Student: How does this antibody Fv sit on its target, an XRE-family helix-turn-helix transcriptional regulator from the Rhizobium/Agrobacterium group?

Target: MTKQPHHVDIQVGTRIRQARVMRGMSQSGLGEQIGVTFQQLQKYEKGTNRVSASKLVAISEALNLEPSYFVQGLKKPEAETSGAEPEWQFSKQGRDLVEAFYQIKDQDVRKRIVSLVRQLANTGHSEEDEA

Starting design: VH: EVQLEESGPELVRPGTSVKISCKASGYIFSFDFIGWVKQRPGHGFEWIGDILNGNSAETNNEKFRGKAILTADTSSSTAYMQLSSLTSEDSAVYFCARIDLEEININYWGQGTSVTVSS VL: DIVLTQAAFSNPVTLGASASISCRSSKSPEDDDGFILFYWYLQKPGQSPQLLIYQFSNRDSGAPDRFSGSGSGTDFTLRISRVEAEDVGVYYCAQLDQGLFTFGGGTKLEIK

This is the structural model for those sequences.
């Protein structure tokens, strides 16, 4: 029974392997430089063992890379939700509204704002049409 | 798209130095290596070496130690190669190229910089 | 030192026919992890090299699907299944070893 590795650990391990291969370094050679066994390094590269921050720095030094190379650009797994993202999530106006809303610290005020917006959306403009 | 734009042709005298630039665009410069390759007329390609962004190093290729110094400037997304003590053997076209560590290949090349060393 | 050996010329080929270009390495490009660090490049007249095949058999996304790579041990082949006029140029094999690329001398493909 194999525990499923985290996607971050998989990507970090893959980048370690690719950089090691580019530099022409064996798994035993890299393991020796960072003070781990050949078997431990294989687990790092497969993502089945998590690489600690201190080991990641040691690996980056051994491979002459910035530690950020191994982690930058990581993305969450594909979302399981089936719904399409609403258009407002991608508009500037929608993003500005959400950012402003979360700057409000008071939860009761947030609730009242949500209620107000829902009320305005439902009534639209009917009260003003009599003019 | 990835693009590498090299500096223009150089005509130089023996015993001098030249510095070739390679400006990168269309990708994140700070996470890939820039390699340098020499091509002489009637010859194949010779690998000079590569540089990680933000470093300065003589190449790990013994053939070019003391000849080539590689640097990179993150703020301008530009890699440089300085060739010193030029001789007629250094007359060539010099390419910069992007090294893709994920696929372990050289996938984009600059247009080449012609260097001519004449007495 | 690694030496990659290519013939300087292929036989001239008729448009639409198949062509094969061979390359032999003095050292297997297979590393301890099973990667085969072998490559094919095309330099068309007046142009920079372009990647066709990486890691002996993977076609670059920018390469036409009529190009394929194969090989084992120290012997590698690039195959062009339907030669077109635009395929004229010099084909170079390359190998990555110990952090250094080595290139073959190039094989010129000509259309008859």
């Amino acid at each position: 029974m194999t525990k499923q590795p985290h996607h971050v650990d998989i990507q970090v391990g893959t980048r370690i392997r690719q950089a090691r291969v580019m530099r022409g370094m064996s798994q035993s050679g890299l393991g020796e430089q960072i003070g781990v066994t050949f078997q431990q390094l294989q687990k790092y590269e497969k993502g089945t063992n998590r690489v600690s921050a201190s080991k990641l720095v040691a690996i980056s030094e051994a491979l002459n890379l910035e530690p950020s190379y191994f982690v930058q650009g990581l993305k969450k797994p594909e979302a399981e939700t089936s719904g399409a993202e609403p258009e407002w999530q991608f508009s500037k106006q929608g993003r500005d509204l959400v950012e402003a809303f979360y700057q409000i610290k008071d939860q009761d005020v947030r609730k009242r704002i949500v209620s107000l917006v829902r009320q305005l959306a439902n009534t639209g403009h009917s009260e003003e049409d009599e003019a | 798209e990835v693009q590498l734009e090299e500096s223009g042709p150089e005509l130089v005298r023996p015993g001098t130095s030249v510095k070739i630039s390679c400006k990168a665009s269309g990708y994140i410069f700070s996470f890939d290596f820039i390699g340098w390759v020499k091509q002489r007329p009637g010859h194949g390609f010779e690998w000079i070496g590569d540089i990680l962004n933000g470093n300065s190093a003589e190449t790990n290729n013994e053939k070019f130690r003391g000849k080539a110094i590689l640097t990179a400037d993150t703020s301008s997304s530009t890699a440089y190669m300085q060739l010193s003590s030029l001789t007629s053997e250094d007359s060539a076209v010099y390419f910069c190229a992007r090294i893709d560590l994920e696929e372990i290949n050289i996938n984009y090349w600059g247009q080449g910089t012609s260097v001519t060393v004449s007495s | 030192d690694i030496v990659l050996t290519q013939a300087a010329f292929s036989n001239p080929v008729t448009l639409g026919a198949s062509a094969s270009i061979s390359c032999r390495s003095s050292k297997s490009p297979e590393d301890d992890d099973g990667f085969i660090l072998f490559y094919w490049y095309l330099q068309k007249p007046g142009q920079s090299p372009q990647l066709l095949i990486y890691q002996f058999s993977n076609r670059d996304s920018g390469a036409p699907d009529r190009f394929s790579g194969s090989g084992s041990g120290t012997d590698f082949t690039l195959r062009i299944s339907r030669v077109e006029a635009e395929d004229v140029g010099v084909y170079y094999c390359a190998q990555l070893d110990q952090g250094l690329f080595t290139f073959g001398g190039g094989t010129k493909l000509e259309i008859k």

Tutor: All structures and outcomes here are computed predictions, with no binding measured. Numbering runs sequentially along the heavy chain (HC), light chain (LC) and target.

HC Ile99 and Leu101 join LC Leu96 and Phe101 around Met22, on a target helix. HC Phe33 and Leu52 cover target Leu65 in a nearby loop. Salt bridges link HC Asp50 to target Arg23, HC Glu102 to Arg15, and LC Asp33 to Arg20. This is our template until a design outranks it.

Student: What happens with HC F33L and E102W plus LC G99S?

Tutor: The design ranks lower, so the template stays. HC Phe33 lay against target Arg23 and Leu65, and tryptophan cannot reproduce the salt bridge from HC Glu102. The model finds no reliable placement, leaving the new contacts and the cause unknown.

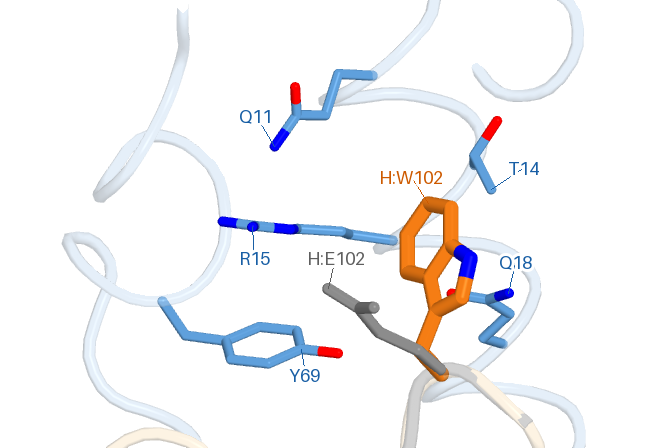
HC E102W near target Arg15 and Gln18, with the old side chain gray, the new one orange and target residues blue. Here and below, any dashes link polar atoms that lie close in one sampled model; the text follows the consensus of the predictions, so the two can differ.

Student: And HC F33L with L52F and E102L?

Tutor: These are predicted to improve binding greatly, and all enter the template. In CDR-H2, the larger Phe52 reaches beyond target Leu65 to Glu66 and Tyr69, while HC Leu33 only grazes its partners. HC Leu102 trades the salt bridge for packing against target Arg15, keeping its backbone hydrogen bond to Gln18. Broader nonpolar contact may explain the gain, though no replacement is isolated.

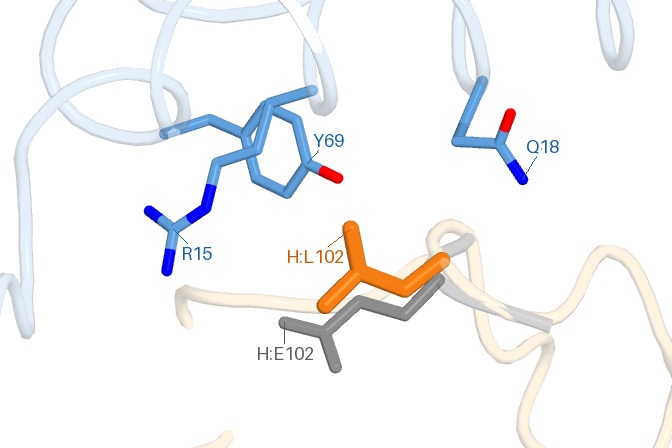
HC E102L with target Arg15, Gln18 and Tyr69.

Student: What about HC L33V and L101F with LC D32E and Q98M?

Tutor: By the model, this design is far less likely to bind, and it is dropped. The binder shifts: HC Phe101 leaves target Met22 and Tyr69 for Thr14, Gln18, Phe90 and Arg95, and HC Val33 merely brushes Gln18. LC Glu32 gains hydrogen bonds around target Ser28 and LC Met98 meets Gly24, but HC Leu102 loses its bond to Gln18. The ring may be too bulky for the original site.

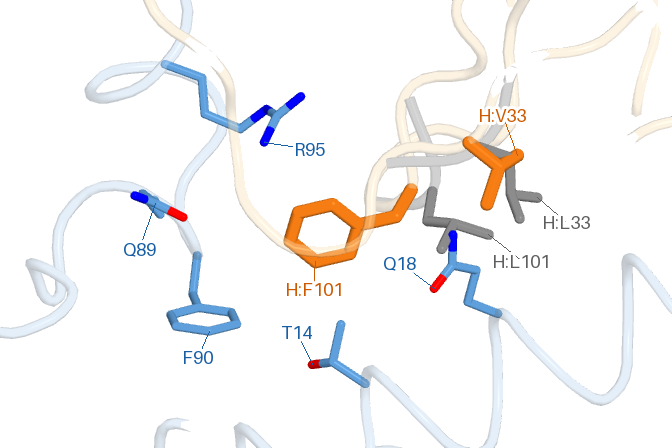
HC L101F and L33V with target Thr14, Gln18, Phe90 and Arg95.

Student: How does HC L101I do alone?

Tutor: It is predicted to be tolerated, with no real gain, so the template keeps leucine. Isoleucine retains target Met22 and Tyr69 and adds Ala19 and Leu65. Either aliphatic shape seems to suit this CDR-H3 position.

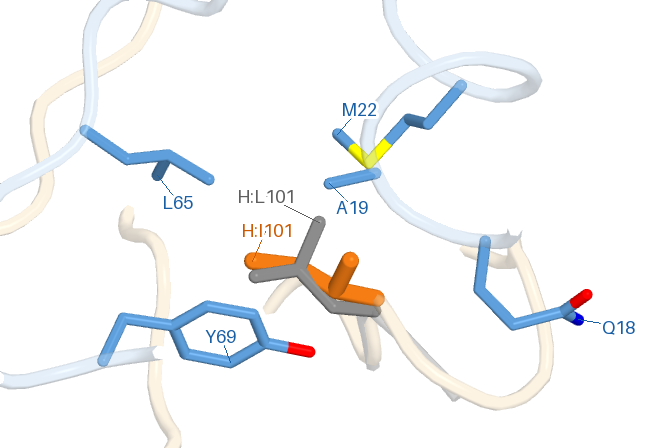
HC L101I among target Ala19, Met22, Leu65 and Tyr69.

Student: And LC F35Y?

Tutor: It ranks about the same and is not adopted. This CDR-L1 ring still rests on target Val21, and now hydrogen-bonds to Arg17 and Gln18. Meanwhile LC Asp33 loses a salt bridge to target Arg17, so the polar changes may cancel.

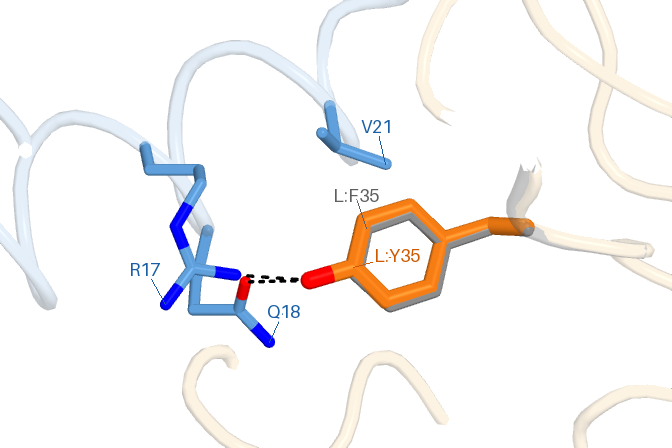
LC F35Y beside target Arg17, Gln18 and Val21.

Student: What comes of HC S30R, F31Y and L101I with LC Q98G?

Tutor: The combination is predicted to be advantageous and becomes the template. In CDR-H1, Ser30 hardly reached the target, whereas Arg30 pairs with its Glu66. HC Tyr31 extends from target Gln72 to Ser68 and Tyr69. HC Ile101 adds target Ala19, and LC Gly98 stays peripheral. The binder also shifts, bringing HC Ala57 and Glu58 against target Asn64. Since L101I was neutral alone, the CDR-H1 changes are plausible contributors.

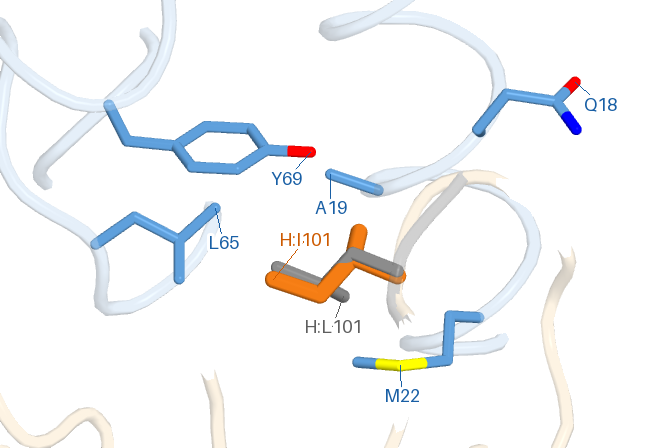
HC L101I with target Gln18, Ala19, Met22 and Tyr69.

Student: What does HC A57S do?

Tutor: It is predicted to impair binding severely, so alanine stays. Serine keeps alanine's packing against target Asn64 and adds a hydrogen bond to its backbone. That looks favorable, and the contacts do not explain the drop.

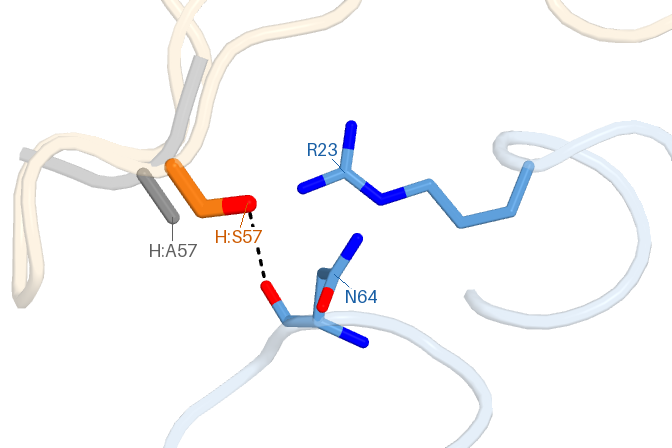
HC A57S near target Arg23 and Asn64.

Student: And HC Y31S, F52W and A57V with LC L96Q?

Tutor: This design ranks far lower and is set aside. HC Trp52 keeps phenylalanine's partners, but HC Ser31 has only faint contact with target Tyr69 and Gln72, and HC Val57 with Asn64. LC Gln96 swaps packing on target Met22 for a hydrogen bond to its backbone. As the binder moves, HC Ile101 also leaves that methionine. Lost packing at several sites could be the cost.

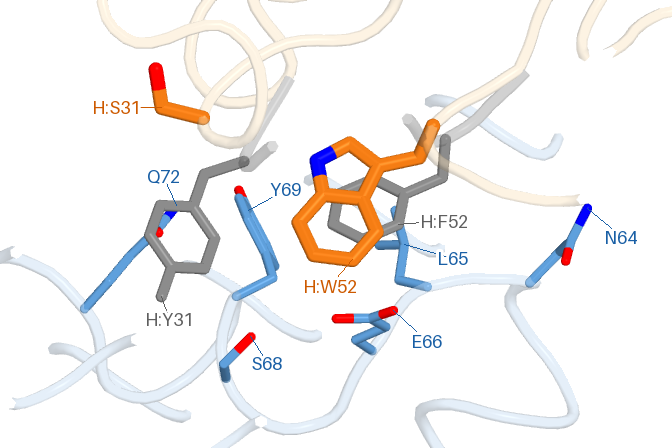
HC F52W and Y31S with target Leu65, Glu66, Tyr69 and Gln72.

Student: How does HC R30Y fare?

Tutor: It is predicted to be very damaging, and the template keeps arginine. Tyrosine gives up the salt bridge to target Glu66 and just skims Arg95. The binder shifts, and HC Ala57, Glu58 and Thr59 lose hold of target Asn64. The ring apparently disturbs the fit well beyond its own position.

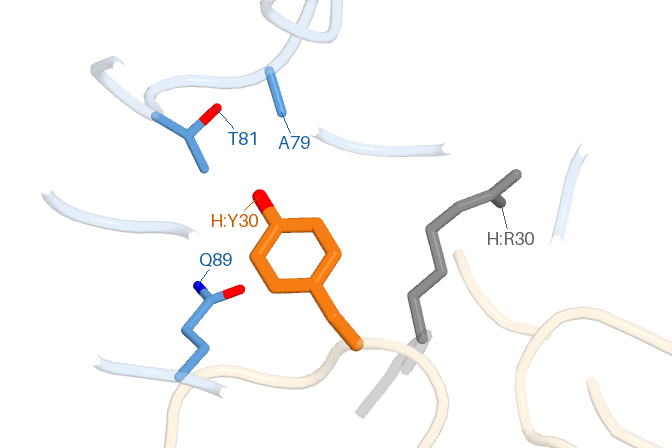
HC R30Y with target Ala79, Thr81 and Gln89.

Student: What about LC D31S?

Tutor: The model rates this design more likely to bind, and serine joins the template. Both residues make only glancing contact with target Val21, so the contacts give no explanation. Removing a charge from the acidic CDR-L1 might help, but that is conjecture.

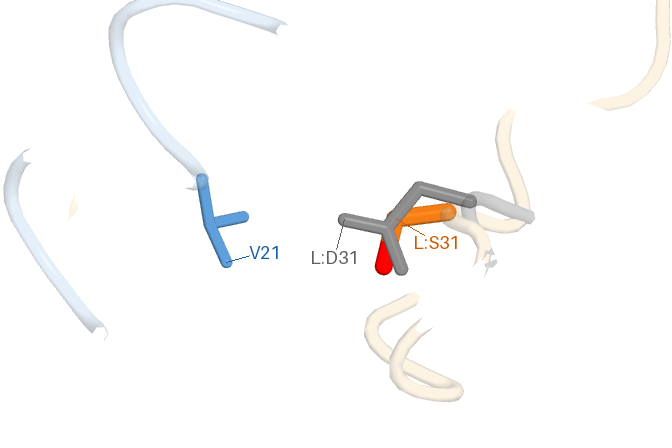
LC D31S near target Val21.

Student: And HC D32Y, A57K and N105R with LC E30L?

Tutor: The design ranks higher and becomes the template. Of the replaced positions, only HC 57 steadily touches the target: lysine packs on Asn64, as alanine did, and adds a hydrogen bond. With a shift in pose, HC Arg30 exchanges its salt bridge to target Glu66 for hydrogen bonds and packing with Gln72, so that bridge seems dispensable. The binder also becomes more positive, and the credit cannot be divided.

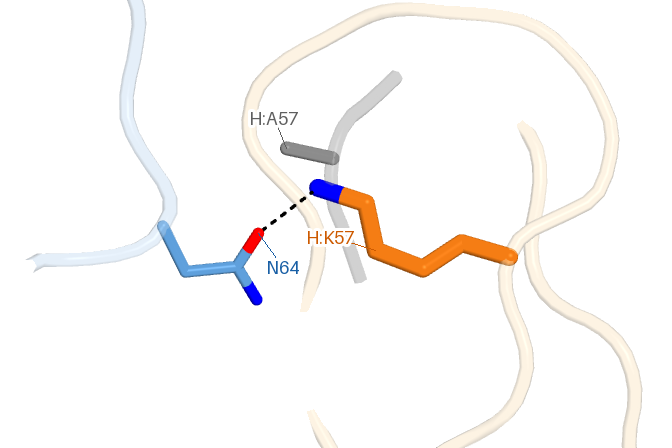
HC A57K beside target Asn64.

Student: What follows from HC Y31D, D50A, F52H and I104P?

Tutor: They are predicted to impair binding heavily, and none is kept. No dependable pose emerges, so only the old contacts can guide us. HC Asp50 paired with target Arg23, HC Tyr31 and Phe52 covered Gln72 and the Leu65 patch, and HC Ile104 lay on Gln18, Val21 and Met22. Disturbing all these together may remove too much support.

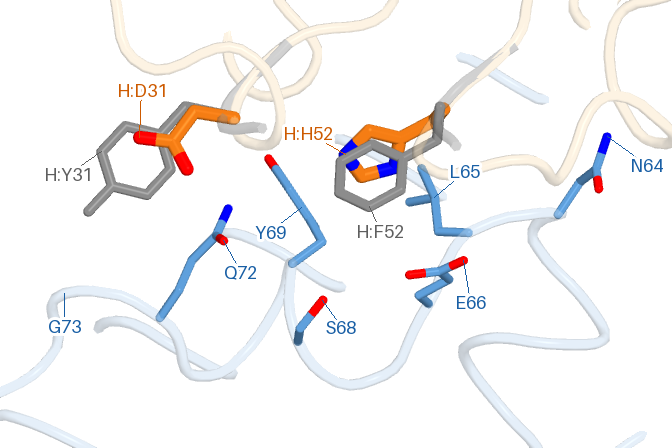
HC F52H and Y31D near target Leu65, Glu66, Tyr69 and Gln72.

Student: And HC Y31E and L102W with LC D32G and L96K?

Tutor: The design ranks much lower, leaving the template unchanged. HC Glu31 still meets target Gln72, but HC Arg30 loses it as the binder shifts. HC Trp102 packs on target Thr14 and Arg15, where leucine covered Arg15 and Gln18, and LC Gly32 gives up a faint contact with Ser26. LC Lys96 keeps target Met22 and bonds to its backbone, though a charge may sit poorly in such nonpolar surroundings.

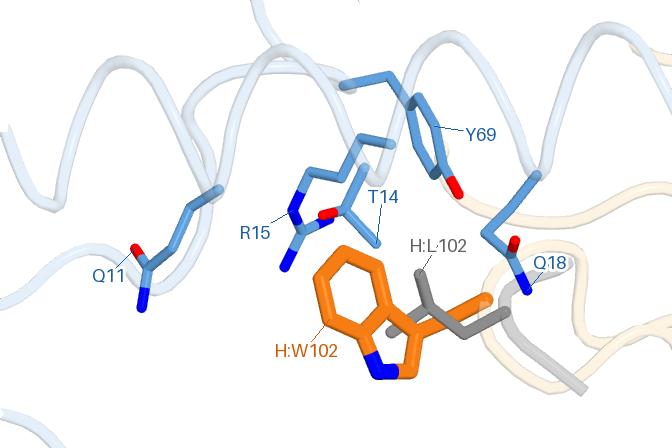
HC L102W with target Thr14, Arg15 and Gln18.

Student: What about HC Y31D, F52E and L102P with LC G98Q?

Tutor: These are predicted to be strongly damaging and are not carried forward. HC Glu52 loses target Tyr69 and, despite a hydrogen bond to the backbone of Glu66, brings two negative charges together. HC Asp31 scarcely reaches target Gln72. HC Pro102 keeps the backbone bond to target Gln18 but loses leucine's packing, while LC Gln98 remains marginal. Repulsion and reduced packing probably both contribute.

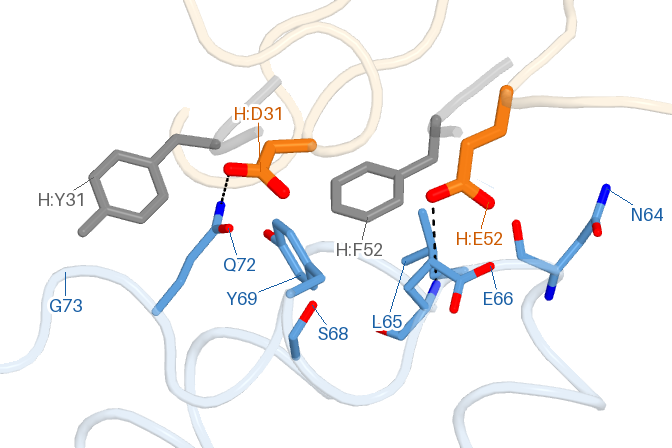
HC F52E and Y31D with target Leu65, Glu66, Tyr69 and Gln72.

Student: Which design is best overall, and what does this target want?

Tutor: The current template, which ranks far above the start and has a confidently predicted interface. It carries HC S30R, F31Y, D32Y, F33L, L52F, A57K, L101I, E102L and N105R, plus LC E30L, D31S and Q98G.

Best design: VH: EVQLEESGPELVRPGTSVKISCKASGYIFRYYLIGWVKQRPGHGFEWIGDIFNGNSKETNNEKFRGKAILTADTSSSTAYMQLSSLTSEDSAVYFCARIDILEIRINYWGQGTSVTVSS VL: DIVLTQAAFSNPVTLGASASISCRSSKSPLSDDGFILFYWYLQKPGQSPQLLIYQFSNRDSGAPDRFSGSGSGTDFTLRISRVEAEDVGVYYCAQLDGGLFTFGGGTKLEIK

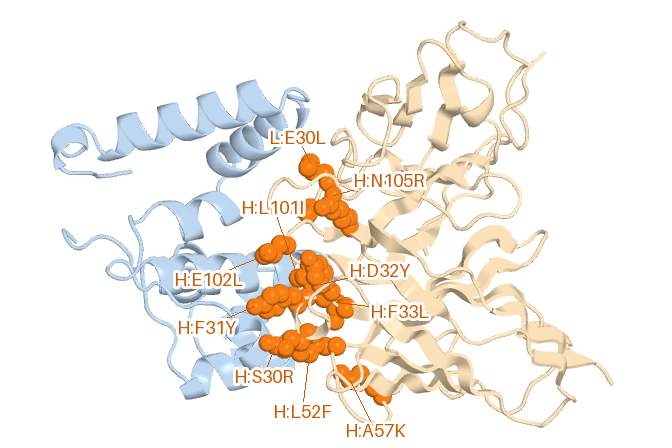
The whole complex, with the target pale blue, the binder pale orange and side chains that differ from the start as orange spheres.

Tutor: The predictions favor a nonpolar center: aliphatic residues at HC 33, 101 and 104 and LC 96 around target Met22, and HC Phe52 across Leu65, Glu66 and Tyr69. HC Leu102 lies along target Arg15 and Gln18, and LC Phe35 covers Val21, where tyrosine does about as well.

At the rim, they favor HC Arg30 and Tyr31 against target Gln72, HC Lys57 at Asn64, and serine over aspartate at LC 31. The best design also retains the salt bridges from HC Asp50 to target Arg23 and LC Asp33 to Arg20.

The clearest things to avoid are tyrosine at HC 30 and serine at HC 57, each predicted to be damaging alone. The case against acids at HC 31 or 52, large rings at HC 101 or 102, and polar residues at LC 96 is less certain, since these appear only in combinations. An added hydrogen bond is no guarantee of better predicted binding.